# Refining an antibody against Diphthamide biosynthesis protein 3

The target is Diphthamide biosynthesis protein 3: MSYDEVEIEDMQWNEDLKAFTYSCPCGDLFQITLEELKAGEDIAHCPSCTLYISVIYDPADFQDTEPKPPDIVPPMEPPTAVA

The starting antibody Fv, numbered sequentially along its heavy (H:) and light (L:) chains: VH: DVQLQESGPSLVKPSQTLSLTCSVTGDDIANTALSWIRKFPGNRLEYMGYVVSDDLPYYNPSLKSRISITRDTSKNQYYLDLNSVTTEDTATYYCANIAYDYWGQGTLVTVSA VL: DIVLTQSPATLSVTPGNSVSLSCRASQSVGRYLHWYQQKSHESPRLLIKAASTRLSGIPSRFSGSGSGTDFTLSINSVETEDFGMYFCQQIYTTISTFGGGTKLEIK

Computed backbone of the complex, before any changes:
């Protein structure tokens, strides 16, 4: 059972990790990478503890319709959060 | 500095309840979560469980009918109760935060007639 | 339950040499694996979190690698204070599990 359900627009983008992050009660950050989002993942795990959150987003926001370089996020394309 | 310290009896008789306390200094436990882990003779570690809040305990299924983890925020303490112990419960018991970067010193509990 | 199998069970090494310790998971745990050192009469000490992230204060001779099911802890140029037990722990499932440990001892 997830610790929480979090909409992606409430998460913070981290350019170094190429991931959306959210505060974990253990003191670290839940993380879900752009690559994971493009693969249809909806779970953000904590690297320090066993807690995880469900991430609510529109999968279409992360779908590529044309060939592109893999999953490196350009500076102007943080993934759009889904309501 | 956050410090954790286990306390309780070192000898418990079979069929009794093992009760341990983890005392926390240097942080308010309302803002943390702790786990209990035990180490058997022969160096086998077993994760027993943790509680994020009073309403959300997570227990190892092998212990679920016997284990209770609770806390008292006014005393800044976590508690482990393990019912109906046998000699197989002889182990060193540790408390640790759920990020595992702070551990207590461990307390050896022997279950013996 | 996810079973973690550590090998070898015992590793004898002369100080100054390098070693690698293995942890294998019965199913994928992603990168969600921790490494610990435990010396006699001490509590476990977290060395590496999430397969490869060394904690502050851990000497740079310790490193971790791997993902999925196959993980390695490497100790470059073992020092005498490094002898003791080493454990892996998966933190992928809600109730985590530990490996059986590797004893690092002086040759």

Every structure and binding effect here is inferred by computation, not observed.

## The heavy-chain loops and their light-chain neighbours

Problem: In CDR-H2, H:Val52 packs against the target's Tyr3 and Leu51. In CDR-H3, H:Ile98 meets Cys26, Cys49 and Leu51 (unprefixed residues are always the target's). Describe the change in predicted affinity from H:Val52Ile with H:Ile98Val.

Solution: Predicted affinity falls, and the starting design remains the template for the next round. The variant cannot be placed reliably on the target. Moving a methyl group between these sites may spoil the fit, though neither substitution can be singled out.

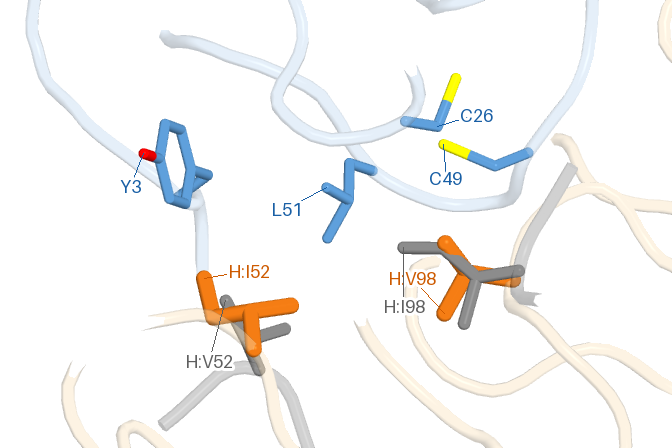
H:Ile98Val and H:Val52Ile near Tyr3, Cys26, Cys49 and Leu51, with old side chains gray, new ones orange and target residues blue. Each close-up shows one of several predicted models, with close polar atoms joined by dashes; the discussion ignores those that don't recur across predictions.

Problem: Neither H:Ala33 in CDR-H1 nor H:Leu56 in CDR-H2 touches the target steadily. Would H:Ala33Gly with H:Leu56Asn make a stronger or weaker candidate?

Solution: Stronger, it seems, and this becomes the template. Neither new residue makes a steady contact, and H:Ile98 loses Cys49 and Leu51, so the contacts don't explain the gain.

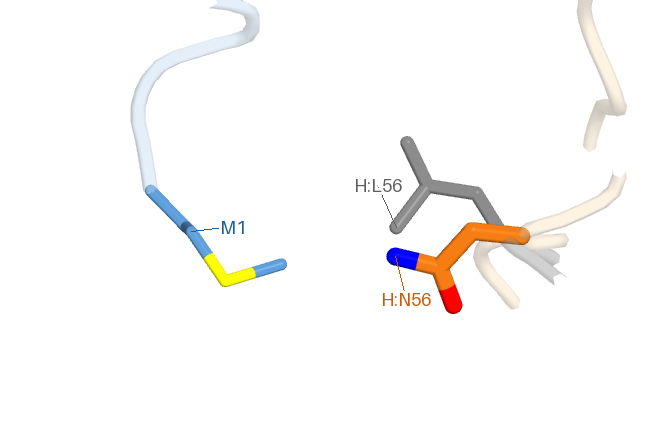
H:Leu56Asn, shown with the target's Met1.

Problem: H:Tyr50 in CDR-H2 rests on Leu51, while L:Ile91 in CDR-L3 lies against Ser48, Cys49 and Thr50. Is the variant with H:Tyr50Asn and L:Ile91Phe a stronger binder?

Solution: No, it is predicted to be far weaker, so the template stays. No dependable binding geometry emerges. Asparagine may offer Leu51 too little nonpolar surface, phenylalanine may crowd the target's loop, or both.

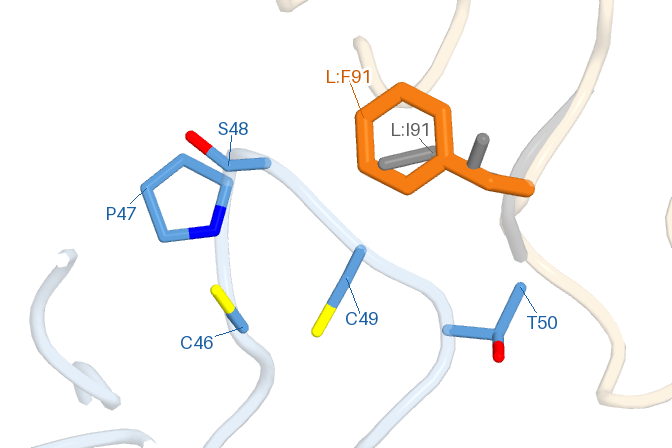
L:Ile91Phe beside the target's Cys46 through Thr50.

Problem: H:Val52 now touches only Tyr3, and L:Gly30 in CDR-L1 has no lasting contact. Can you tell whether H:Val52Ile with L:Gly30Ser damages the interface?

Solution: No, it likely benefits binding, and both carry forward. H:Ile52 still meets Tyr3, and L:Ser30 finds no steady partner. A fuller fit against the ring or a less flexible CDR-L1 could be responsible. Isoleucine's acceptance here casts some suspicion on H:Ile98Val in the first round.

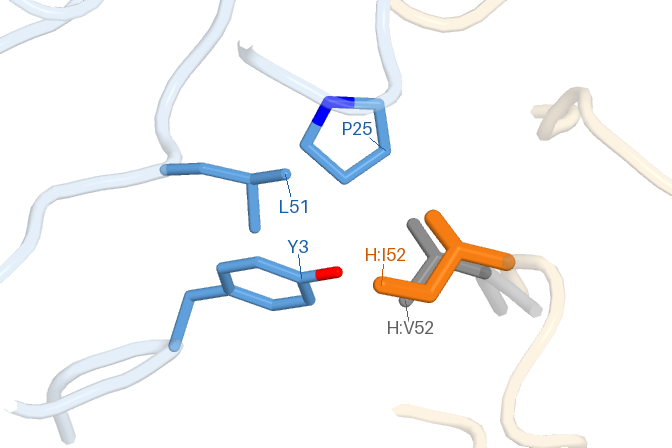
H:Val52Ile with the target's Tyr3, Pro25 and Leu51.

## The light chain along the His45–Thr50 stretch

Problem: L:Tyr32 in CDR-L1 lies across His45, Cys46 and Pro47. What does L:Tyr32Arg do to predicted affinity?

Solution: Predicted affinity falls sharply, and the template stands. Arginine keeps His45 and hydrogen-bonds to the backbone of Cys46 and Cys49, but gives up the packing on Cys46 and Pro47. H:Tyr58 also loses Met1, and L:Tyr92 loses His45. Polar bonds apparently cannot replace a broad ring here.

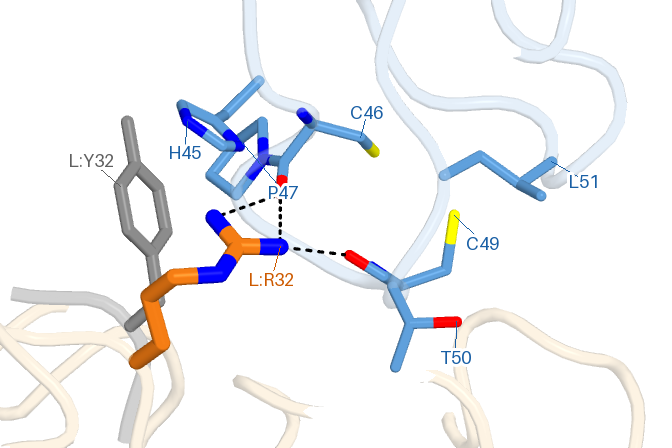
L:Tyr32Arg with the target's His45, Cys46, Pro47, Cys49, Thr50 and Leu51.

Problem: L:Ser96 in CDR-L3 only grazes Thr50. Would L:Ser96Gly be a stronger or weaker candidate?

Solution: Stronger, it seems, so it joins the template. Glycine grazes Thr50 too, and H:Tyr58 loses Met1. The contacts offer no explanation, though glycine's backbone freedom might help the loop settle.

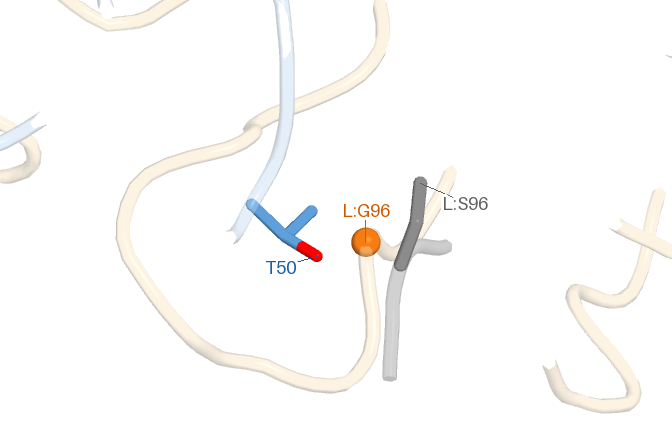
L:Ser96Gly beside the target's Thr50.

Problem: L:His34 in CDR-L1 packs against Ser48 and hydrogen-bonds to its backbone. Is L:His34Leu a stronger binder?

Solution: No, it is modelled as much weaker and is dropped. Leucine merely brushes Pro47, which both L:Ala50 and L:Ile91 lose, although H:Ile98 regains Leu51. Leucine's side chain cannot hydrogen-bond, probably leaving the Ser48 backbone short of a partner.

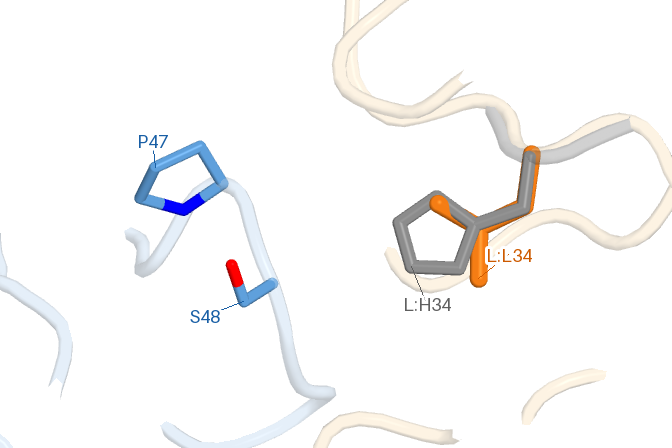
L:His34Leu with the target's Pro47 and Ser48.

Problem: The framework residue L:Lys49 forms a salt bridge with Asp28 and a hydrogen bond with Ser48. L:Tyr92 in CDR-L3 leans on His45. Does L:Lys49Gly with L:Tyr92Arg damage the interface?

Solution: Yes, binding likely suffers badly, and the template is unchanged. The modelled complex is too uncertain to read contacts from. Glycine cannot supply lysine's polar bonds and arginine lacks tyrosine's ring, so either could contribute.

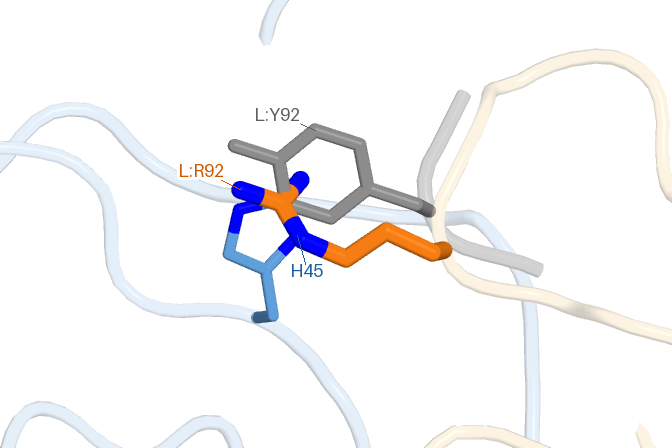
L:Tyr92Arg next to the target's His45.

Problem: L:Tyr32 still covers His45, Cys46 and Pro47. Describe how predicted affinity responds to L:Tyr32His.

Solution: Predicted affinity drops steeply, so tyrosine stays. Histidine reaches only His45, while L:Arg31 loses its hydrogen bond to Gln31 and L:Ile91 loses Pro47. Being aromatic seems insufficient when the ring is smaller and more polar.

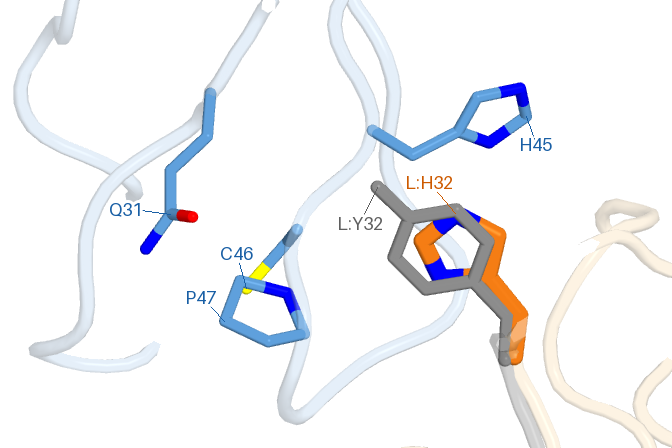
L:Tyr32His with the target's Gln31, His45, Cys46 and Pro47.

## Around Thr50, Leu51 and the target's N-terminus

Problem: L:Thr94 in CDR-L3 hydrogen-bonds to Thr50 through its own backbone. Would L:Thr94Leu be a stronger or weaker candidate?

Solution: Stronger, it seems, and it enters the template. The backbone bond survives, and leucine adds packing against Met1, Leu51 and Tyr52. Since that bond needs no particular side chain, the position is probably free to cover this hydrophobic patch.

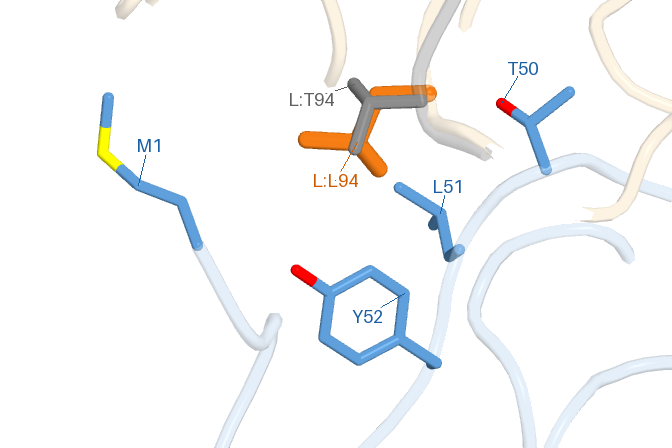
L:Thr94Leu among the target's Met1, Thr50, Leu51 and Tyr52.

Problem: H:Ile52 sits against Tyr3. Is H:Ile52Leu a stronger binder?

Solution: No, it is predicted to be far weaker, and isoleucine remains. Yet leucine touches both Tyr3 and Leu51, and H:Tyr50 gains a hydrogen bond to Thr50. The contacts don't account for the loss. Valine and isoleucine both branch at the beta carbon, a shape this position may prefer.

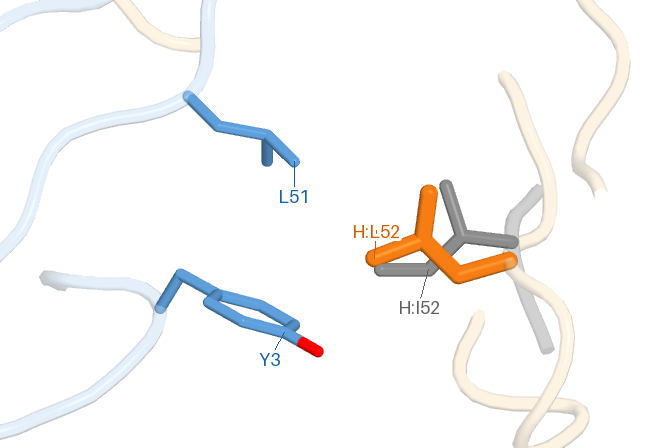
H:Ile52Leu with the target's Tyr3 and Leu51.

Problem: H:Tyr100 in CDR-H3 just skims Ser48, Cys49 and Thr50. Can you tell whether H:Tyr100Phe harms the interface?

Solution: No, binding likely benefits, making this the template. Phenylalanine packs against Thr50, and H:Ile98 recovers Cys49. Shedding the hydroxyl may let the ring sit closer without burying an unpaired polar group.

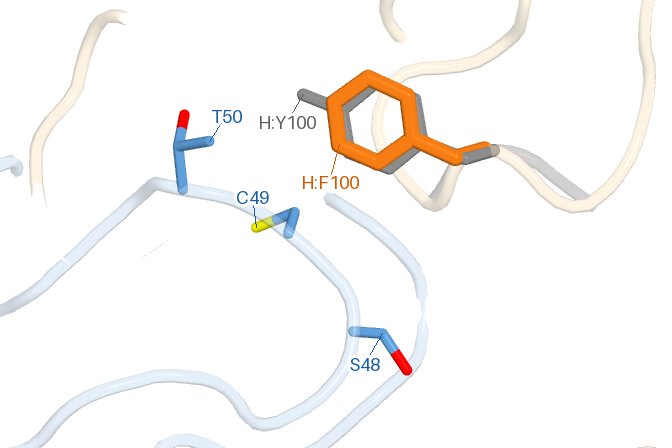
H:Tyr100Phe beside the target's Ser48, Cys49 and Thr50.

## Around Pro47 and the nearby acidic residues

Problem: L:Ala50 in CDR-L2 touches Pro47, and L:Ile91 runs along Pro47 through Thr50. How does predicted affinity change with L:Ala50Trp and L:Ile91Leu?

Solution: Predicted affinity falls a long way, and neither is kept. The variant finds no trustworthy position on the target. Tryptophan may overfill alanine's space, or leucine may follow the loop less well than isoleucine.

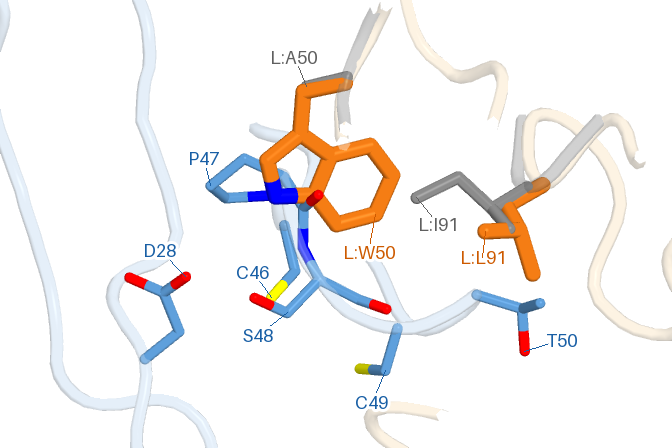
L:Ile91Leu and L:Ala50Trp laid onto the template's pose, with the target's Asp28 and Cys46 through Thr50.

Problem: L:Ser30 makes only glancing contact with Glu36, while L:Tyr32 spans His45 to Pro47. Would L:Ser30Arg with L:Tyr32Leu be a stronger or weaker candidate?

Solution: Much weaker, it seems, so the template holds. L:Arg30 forms a salt bridge with Glu36, but L:Leu32 keeps only His45 and the binder shifts. H:Ile98 loses Cys49, H:Phe100 loses Thr50, and L:Arg31 loses Gln31. Earlier rounds point toward the missing tyrosine, though this pair cannot clear the arginine.

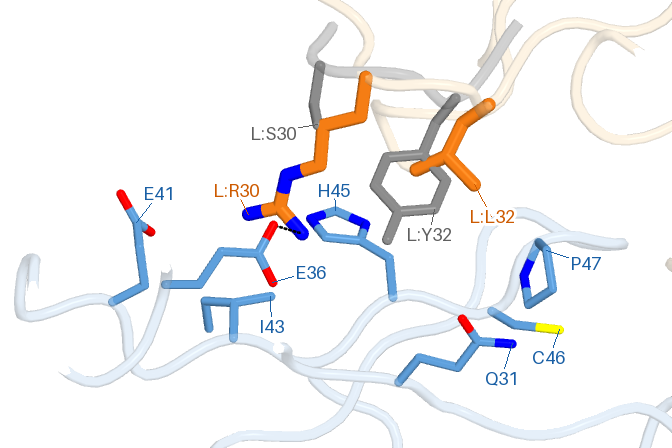
L:Tyr32Leu and L:Ser30Arg with the target's Gln31, Glu36, Glu41, Ile43, His45, Cys46 and Pro47.

Problem: L:Lys49 bonds to both Asp28 and Ser48. Is L:Lys49Leu a stronger binder?

Solution: No, it is computed to be weaker, and lysine stays. Leucine packs against Pro47 and Ser48 but makes neither polar bond. H:Ile98 also loses Cys49, and L:Arg31 loses a salt bridge to Glu36. Beside an aspartate, positive charge appears more valuable than extra packing.

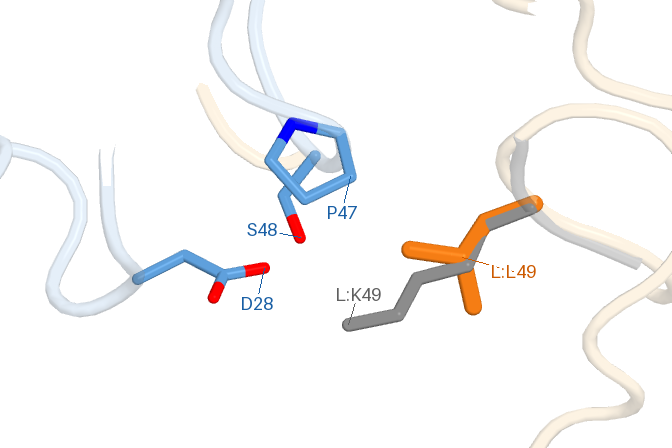
L:Lys49Leu with the target's Asp28, Pro47 and Ser48.

Problem: L:Tyr92 packs against His45. Does L:Tyr92Trp damage the interface?

Solution: No, binding likely holds, and with no clear gain the template keeps tyrosine. Tryptophan also rests on His45, although L:Arg31 loses its salt bridge to Glu36. Either large ring seems adequate.

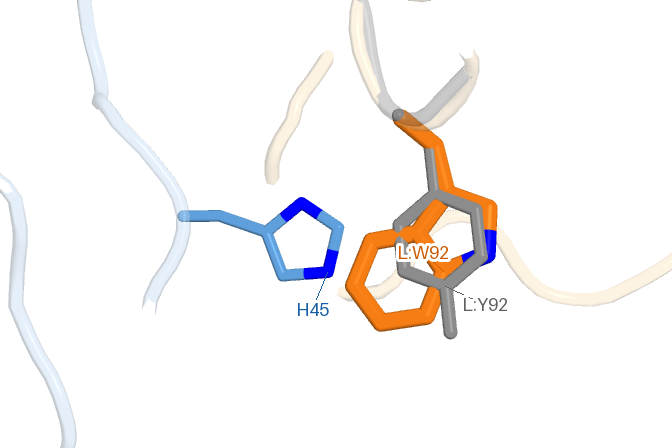
L:Tyr92Trp against the target's His45.

## What this target wants

The best design is the template set in round twelve, carrying H:Ala33Gly, H:Val52Ile, H:Leu56Asn, H:Tyr100Phe, L:Gly30Ser, L:Thr94Leu and L:Ser96Gly. It is predicted to bind far better than the start, with a confidently modelled interface.

Its sequence: VH: DVQLQESGPSLVKPSQTLSLTCSVTGDDIANTGLSWIRKFPGNRLEYMGYVISDDNPYYNPSLKSRISITRDTSKNQYYLDLNSVTTEDTATYYCANIAFDYWGQGTLVTVSA VL: DIVLTQSPATLSVTPGNSVSLSCRASQSVSRYLHWYQQKSHESPRLLIKAASTRLSGIPSRFSGSGSGTDFTLSINSVETEDFGMYFCQQIYTLIGTFGGGTKLEIK

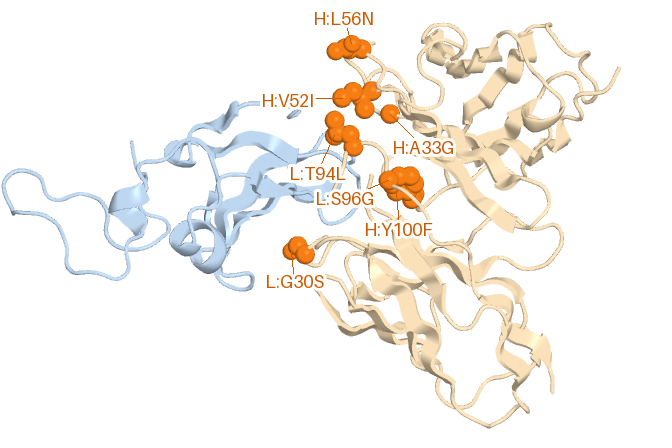
The final complex, with the target pale blue, the binder pale orange and side chains that differ from the start as orange spheres.

The predictions favor a close grip on the target's His45–Leu51 stretch. That means tyrosine at L:32 over His45 to Pro47, a hydrogen-bonding histidine at L:34 for Ser48, and a large aromatic at L:92. Lysine at L:49 complements Asp28, while L:Arg31, never varied, pairs with Gln31 and Glu36.

Around Thr50 and the N-terminus, they favor nonpolar side chains: leucine at L:94, phenylalanine at H:100 and a beta-branched residue at H:52. H:Tyr50, H:Ile98, L:Ala50 and L:Ile91 also pack on the target and look worth keeping, though each was changed only in a pair.

They disfavor replacing L:Tyr32, trading the polar bonds of L:His34 or L:Lys49 for hydrophobic bulk, and leucine at H:52, where extra contacts come with weaker predicted binding.